Q: The target is the flagellar secretion chaperone FliS from Spirochaetota: MSDAYTQYKETQILTASPAKLLLMLYDGAINAMESALAIMSDKTKYDKVNTHLIKAQDIIGELMSSINFDIKGELPQSLQSLYAYMLKKLMEGNFRKQKEPIQEVLKFMKDLRETWGIAAQQTGNLAPNTNNSQQVSSLNISG

The starting nanobody is: DVQLQASGGGSVQAGGSLRLSCVASQNIDDFYFVGWYRQVPGSQRERVALIFEDVTVYAGSVEGRFTISRDNAKNSIYLQMNNLKPEDSAVYYCRASRGGHYWGQGTQVTVSS

The two are predicted to dock like this:
């Protein structure tokens, strides 16, 4: 088996669709916020709380920078405003070491994650060769 | 703070290849985002390729032609660009994220028909 064939297989295994990336970003942010909340009452772990919350903020920043404004209607602007709100609340919660702002963002992220997951499943169940641009466009992810 | 230095841009004819390099001033082993973006003046910066954890994603317009990679031992991020088209002409920026988003200064790629 040639090196080229092996490299193609490895690339295919590691390469995710834009829709899959969107769900992975949501899951990454959710997991980071949950990890922060789990240890947030322990002052000796505030460095780790900060690390987790900054990861969540970076992921939400990536989601915000990836919004596809070519989609017609109010969805792109509404989504941008929501992500900006989430970033503000996470910074507030991290600065004050308060759980409530983080729990609010976590609820929004879980609700949106569920919505995107349903949409992704309806496009033919995310087959590895999905070039279903219609569903990718409806997930509002650029690229 | 992390500084990113991008290089490898230039002029090439359609169908040609270029390899972009981005060297970080610090160890990048634990960065959870590394990627390449591009921008044509007057347009939004577009994500071209991204590594997030163990997964790689490409813009549809470059899939199969471009390959992103990282070499943690050299603190470097690469973009191999094959079969270049005039619409690939842009300033290309590398990006890395850990506790903040860091951007390279950009390197110009110009593809002539």
């Amino acid at each position: 088996m040639s090196d080229a064939y092996t490299q193609y297989k490895e690339t295919q295994i590691l390469t995710a669709s834009p829709a899959k990336l969107l769900l992975m970003l949501y899951d990454g942010a959710i997991n980071a916020m949950e990890s922060a909340l789990a240890i947030m009452s322990d002052k000796t772990k505030y460095d780790k709380v900060n690390t987790h919350l900054i990861k969540a903020q970076d992921i939400i920043g990536e989601l915000m920078s990836s919004i596809n404004f070519d989609i017609k209607g109010e969805l792109p602007q509404s989504l941008q405003s929501l992500y900006a709100y989430m970033l503000k609340k996470l910074m507030e919660g991290n600065f004050r070491k308060q759980k409530e702002p983080i729990q609010e963002v976590l609820k929004f992220m879980k609700d949106l994650r569920e919505t995107w997951g349903i949409a992704a499943q309806q496009t033919g169940n995310l087959a590895p060769n999905t070039n279903n641009s219609q569903q990718v466009s409806s997930l509002n992810i650029s690229g | 703070d992390v500084q990113l230095q991008a290089s490898g841009g230039g002029s090439v004819q359609a169908g040609g290849s270029l390899r972009l390099s981005c060297v970080a001033s610090q160890n990048i082993d634990d960065f959870y985002f590394v990627g390449w973006y591009r921008q044509v003046p007057g347009s939004q910066r577009e994500r071209v390729a991204l590594i997030f954890e163990d997964v790689t994603v490409y813009a549809g317009s470059v899939e199969g032609r471009f390959t992103i990679s990282r070499d943690n031992a050299k603190n470097s991020i690469y973009l191999q660009m094959n079969n270049l088209k005039p619409e690939d002409s842009a300033v290309y920026y590398c990006r890395a994220s850990r506790g903040g988003h860091y951007w390279g200064q950009g390197t110009q790629v110009t593809v002539s028909s």

A: All structures and binding effects described here are computed, not measured.

Q: The first trial is H101R in CDR3, numbering sequentially along each chain. The histidine rests against target D58 and hydrogen-bonds to its backbone. What does arginine do?

A: It is predicted to be advantageous and becomes the baseline. R101 forms a salt bridge with D58, which also gains a salt bridge from binder R95 and a hydrogen bond from binder S97, although binder V57 and G100 lose contacts. A long, positive side chain probably suits this acidic patch.

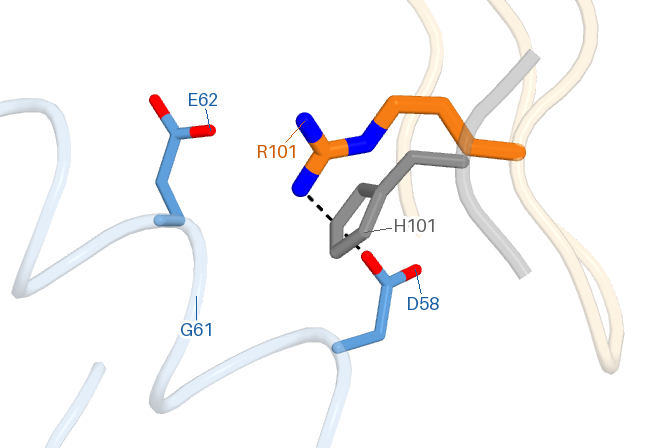
H101R is shown near target D58, G61 and E62, with the old side chain gray, the new one orange and target residues blue. Each close-up shows one of several predicted models, with close polar atoms joined by dashes; the discussion ignores those that don't recur across predictions.

Q: What if R101N replaces that arginine, bridged to target D58, with a short, neutral amide?

A: This is predicted to be tolerated, with no real change, so R101 stays. The asparagine finds no steady partner and the pose shifts. Binder Y32, R95 and S97 lose their bonds to D58, while the backbone of binder G99 gains one. The contacts do not explain why these losses cost so little.

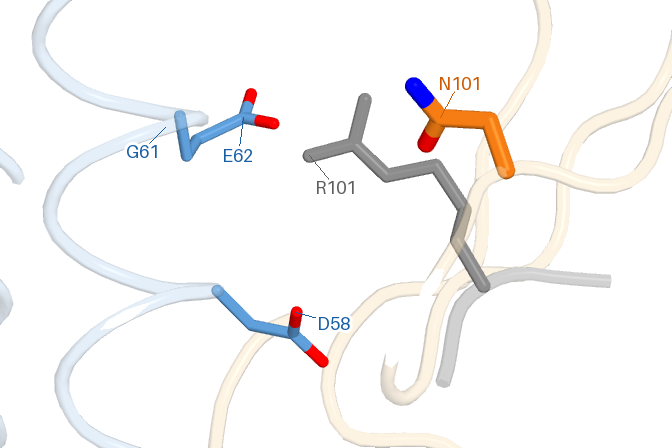
R101N is shown with target D58, G61 and E62.

Q: Next come T56A and V57S together in CDR2. The threonine makes backbone-to-backbone hydrogen bonds with target L14 and A16, and the valine lies against target L21. How does the pair fare?

A: The pair is predicted to be strongly advantageous, and both enter the baseline. A56 keeps the backbone bonds, while S57 still touches L21 and adds a hydrogen bond to the backbone of A16. Smaller side chains may let this stretch settle against the target's loop, but neither substitution can be credited alone.

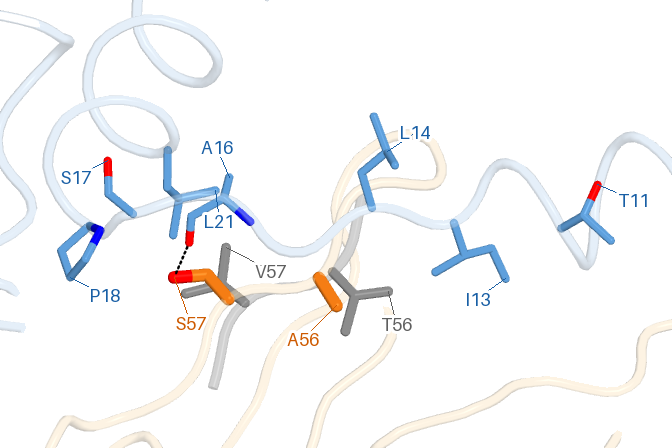
T56A and V57S are shown with target residues including L14, A16 and L21.

Q: Binder F52, also in CDR2, nestles among target L21, M24, L25 and I59. What happens with F52W?

A: The prediction is that it is severely damaging, and F52 stays. No reliable binding pose emerges, so there are no new contacts to describe. Tryptophan is also aromatic, but its larger double ring may not fit this hydrophobic pocket.

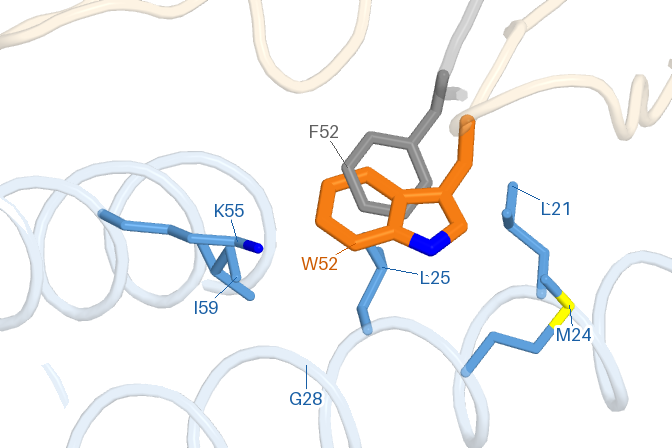
F52W is shown amid target L21, M24, L25 and I59.

Q: In CDR1, F33 lies against target L25, D58, I59 and E62. What about F33N?

A: That is predicted to be damaging, so the baseline is unchanged. The asparagine hydrogen-bonds to E62 but gives up the ring's packing, and the pose shifts. One polar bond apparently cannot replace nonpolar contact with L25 and I59.

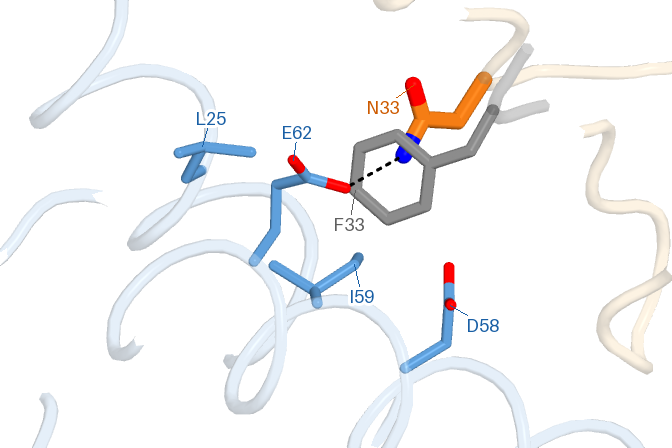
F33N is shown with target L25, D58, I59 and E62.

Q: The binder's Y58, in CDR2, leans on target T15. Does Y58E matter?

A: Hardly: it is predicted to be tolerated, and the baseline keeps tyrosine. The glutamate only grazes T15, and binder R47 stops pressing against target E62. The tyrosine's contact seems to be peripheral.

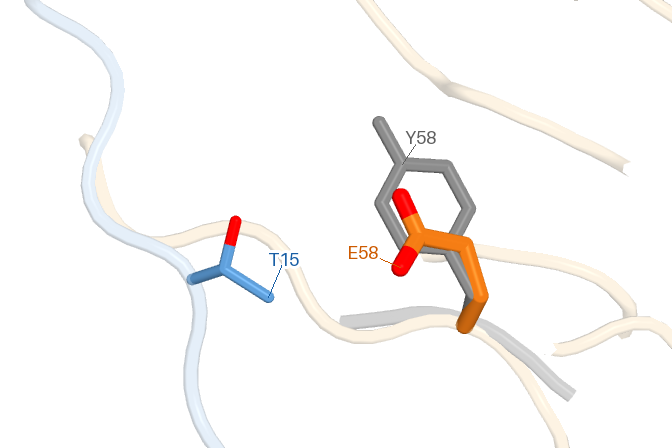
Y58E is shown beside target T15.

Q: G99 in CDR3 makes only glancing contact with target I54. What does G99Y bring?

A: The predicted effect is neutral, so glycine stays. The tyrosine reaches target T51, and binder L50 gains contact with target L21. There appears to be room for a ring here, but little reward for adding one.

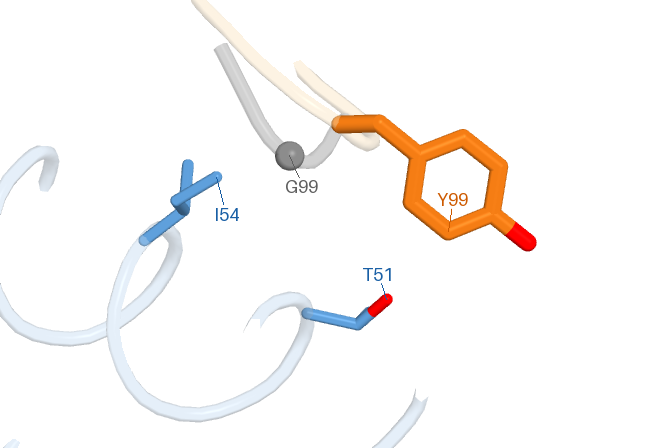
G99Y is shown with target T51 and I54.

Q: Nearby in CDR3, S97 hydrogen-bonds to target D58. How does S97T do?

A: The substitution is predicted to be advantageous and joins the baseline. Threonine rests against D58 in place of the hydrogen bond, and the backbone of binder G99 bonds to D58. Its extra methyl group may improve the fit. That is uncertain, since binder Y32 and S57 lose hydrogen bonds and binder D71 approaches the similarly charged target E10.

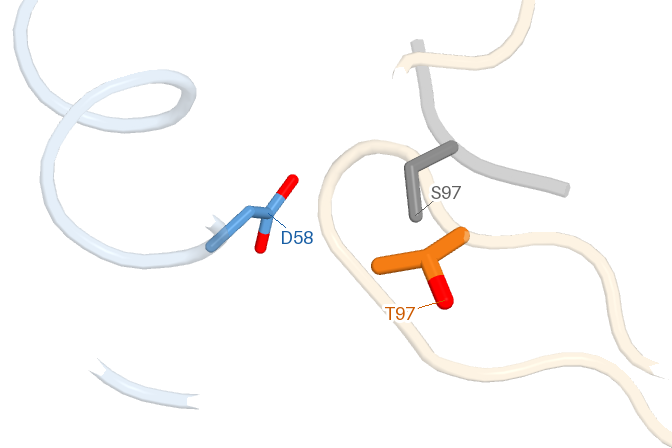
S97T is shown beside target D58.

Q: F52D puts a small acid where the binder's phenylalanine meets target L21, M24, L25 and I59. What is the result?

A: It is predicted to be highly damaging and is not kept. The modelled complex has no dependable pose. Aspartate would leave much of the pocket empty and bury a charge among nonpolar side chains, both of which are probably costly.

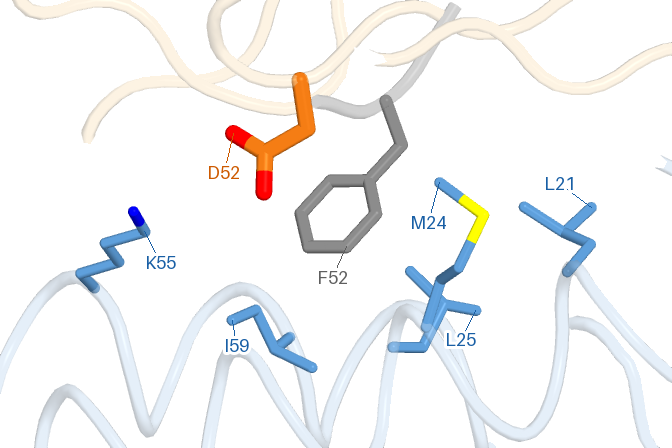
F52D is shown amid target L21, M24, L25 and I59.

Q: Binder T97 now sits against target D58. What happens with the positive charge of T97K?

A: Lysine is predicted to be damaging, and T97 remains. It scarcely reaches D58 and forms no salt bridge. The pose shifts: framework Q44 picks up target I67 and F69, while binder F33 loses target L25 and binder F52 loses target L21. Disturbing that hydrophobic core may outweigh the new contacts.

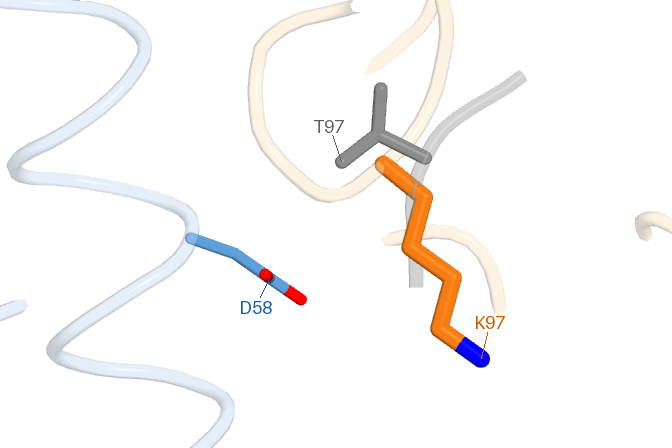
T97K is shown beside target D58.

Q: Y32 in CDR1 lies along target K55 and D58. How about Y32T?

A: This one is predicted to be advantageous, giving a new baseline. Threonine gives up K55 but hydrogen-bonds to D58 and fits against both D58 and target I59. Binder D71 also no longer sits close to target E10. A compact side chain with a hydroxyl and a methyl seems well matched to neighboring acidic and nonpolar residues.

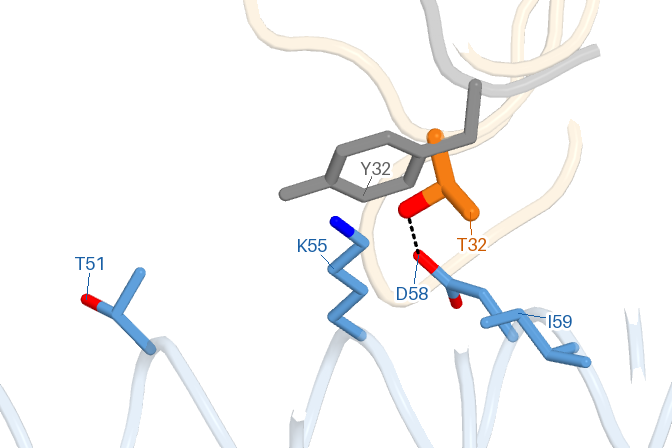
Y32T is shown with target T51, K55, D58 and I59.

Q: F52I keeps the binder hydrophobic where it contacts target L21, M24, L25 and I59. How does it compare?

A: It is predicted to be severely damaging, so F52 is retained. Isoleucine touches L25 and I59 but loses L21 and M24. Its short, branched shape probably cannot span the pocket as a flat ring does.

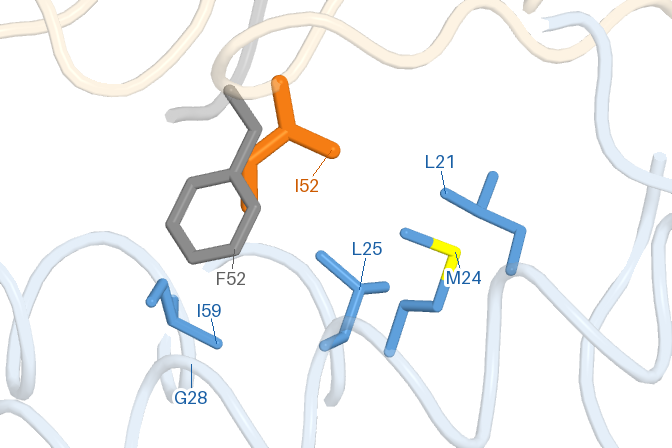
F52I is shown amid target L21, M24, L25 and I59.

Q: In the current baseline, binder R101 hydrogen-bonds to the backbone of target G61 and forms a salt bridge with target E62. What does R101Y do?

A: It is predicted to be tolerated, without a gain, and arginine stays. Tyrosine makes no lasting contact and the pose shifts, costing framework Y37 and R47 their hydrogen bonds to target E62 and S66, respectively. As with asparagine, the contacts do not explain the unchanged outcome, but arginine looks dispensable despite its advantage over histidine.

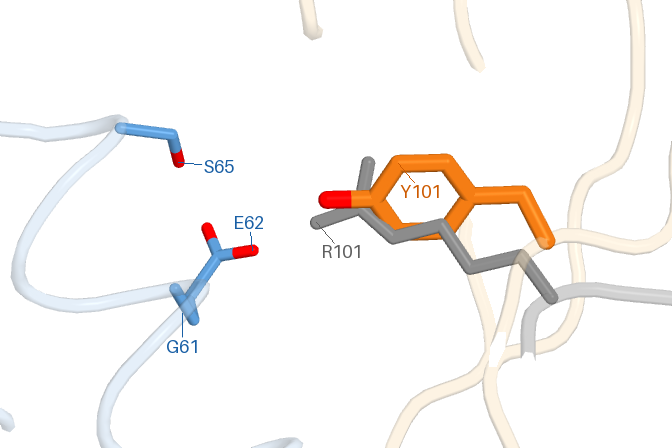
R101Y is shown with target G61, E62 and S65.

Q: F33M swaps the binder ring that touches target L25, D58, I59 and E62 for a flexible, nonpolar chain. What follows?

A: Methionine is predicted to be damaging and is not adopted. It keeps I59 and E62 but loses L25 and D58, and binder R101 loses its salt bridge to E62. A slender chain probably covers this surface less completely than the ring.

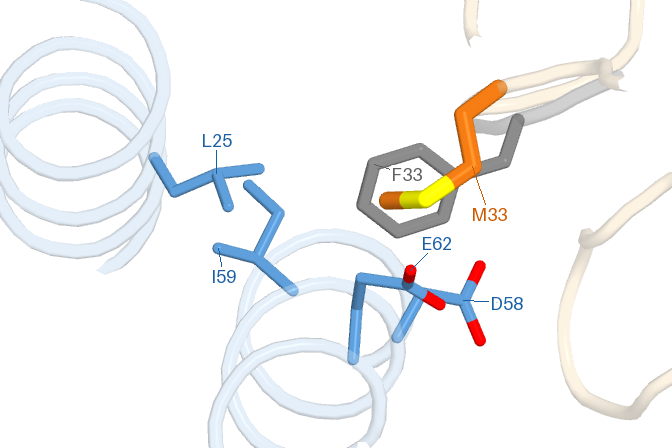
F33M is shown with target L25, D58, I59 and E62.

Q: And F33Y, which adds a hydroxyl to that same ring against target L25, D58, I59 and E62?

A: The predicted effect is strongly damaging, more so than for asparagine or methionine, and F33 stays. Tyrosine touches and hydrogen-bonds to E62 but loses the rest, and the salt bridge from binder R101 disappears. The hydroxyl may force the ring out of its nonpolar seat. All three replacements lose L25, which suggests that contact matters.

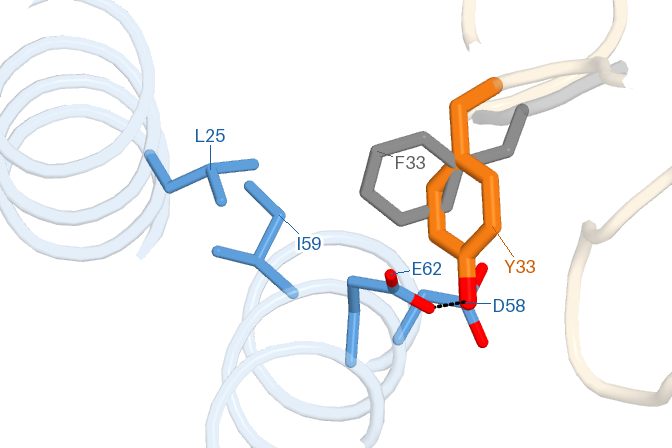
F33Y is shown with target L25, D58, I59 and E62.

Q: What does F52M do in place of the binder's phenylalanine among target L21, M24, L25 and I59?

A: It is predicted to be very damaging, leaving the baseline as it is. Methionine reaches M24, L25 and I59 but misses L21, and binder R101 loses its bond to target G61. Even with most partners retained, a flexible chain seems a poor stand-in for the rigid ring.

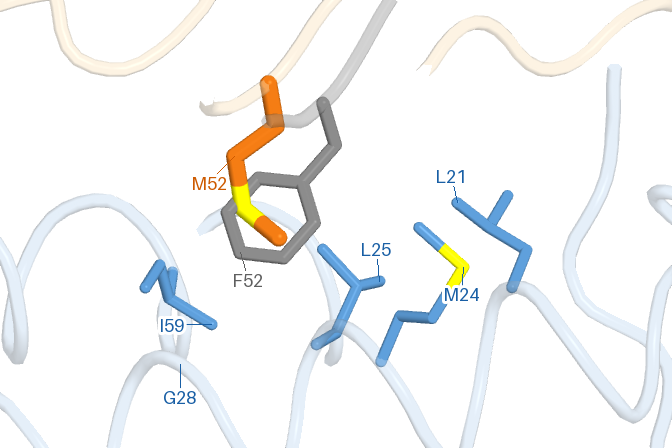
F52M is shown amid target L21, M24, L25 and I59.

Q: F52L and R95S come together. F52 fills the target pocket of L21, M24, L25 and I59, while R95 in CDR3 has a salt bridge with target E62. What is the outcome?

A: Together they are predicted to be severely damaging, and neither is kept. Leucine touches only M24 and L25, serine has no stable partner, and binder R47, L50 and R101 also lose contacts. The other substitutions at 52 suggest leucine could account for the loss, but its share cannot be separated from that of R95S.

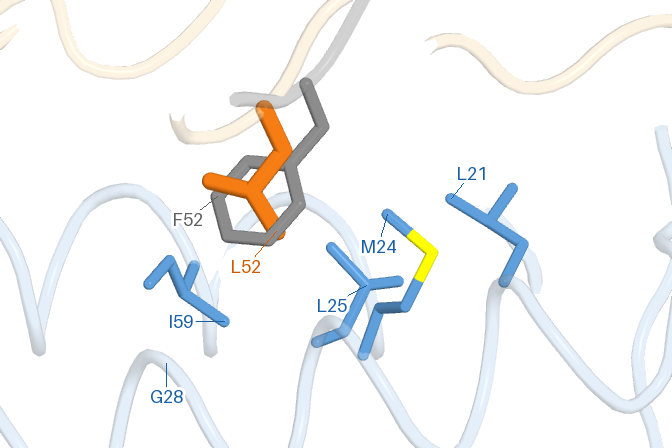
F52L is shown amid target L21, M24, L25 and I59.

Q: How does T97R fare, replacing the binder threonine that rests on target D58?

A: Arginine is predicted to be tolerated, with no net gain, so T97 stays. It lies against target D58 and G61 and forms salt bridges with D58 and E62, while binder R101 loses its bonds to G61 and E62. One arginine seems simply to take over from another. Lysine's trouble here was therefore probably not its charge alone.

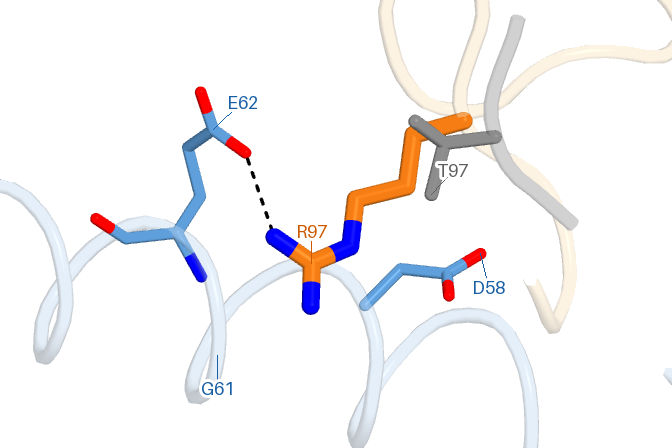
T97R is shown with target D58, G61 and E62.

Q: Which design is best overall?

A: The baseline carrying Y32T, T56A, V57S, S97T and H101R. It is predicted to be strongly advantageous relative to the start, and its interface is modelled with confidence.

Its sequence is: DVQLQASGGGSVQAGGSLRLSCVASQNIDDFTFVGWYRQVPGSQRERVALIFEDVASYAGSVEGRFTISRDNAKNSIYLQMNNLKPEDSAVYYCRATRGGRYWGQGTQVTVSS

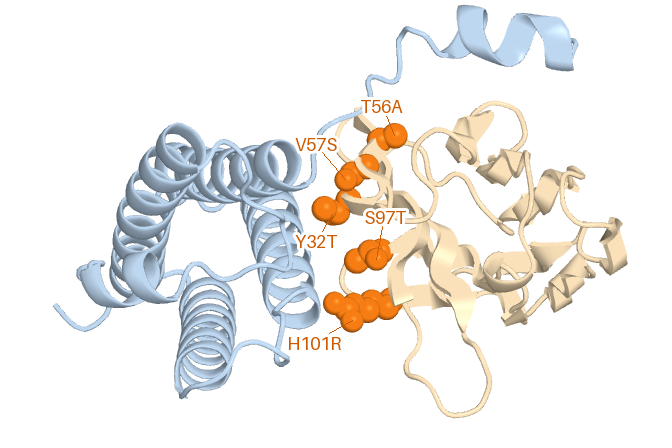
The whole final complex is shown with the target pale blue, the binder pale orange and the side chains that differ from the start as orange spheres.

Q: What does this target want from a binder?

A: Above all, the predictions favor phenylalanine at binder positions 52 and 33, covering the target's hydrophobic patch of L21, M24, L25 and I59. Every replacement tried at either position is predicted to be damaging, whether larger, aliphatic or polar.

Along the target's loop, they favor alanine and serine at binder 56 and 57, tried only as a pair, with backbone bonds to target L14 and A16. Beside target D58, compact threonines are preferred at binder 32 and 97. Target E62 is met by binder Y37, R47, R95 and R101, and target K55 by binder E53, though only 101 among these is varied alone. Binder positions 58, 99 and 101 appear to allow some latitude.

The predictions argue against lysine at 97, against trading either phenylalanine's packing for a hydrogen bond or a charge, and against expecting a gain from another arginine where the target's acids already have partners.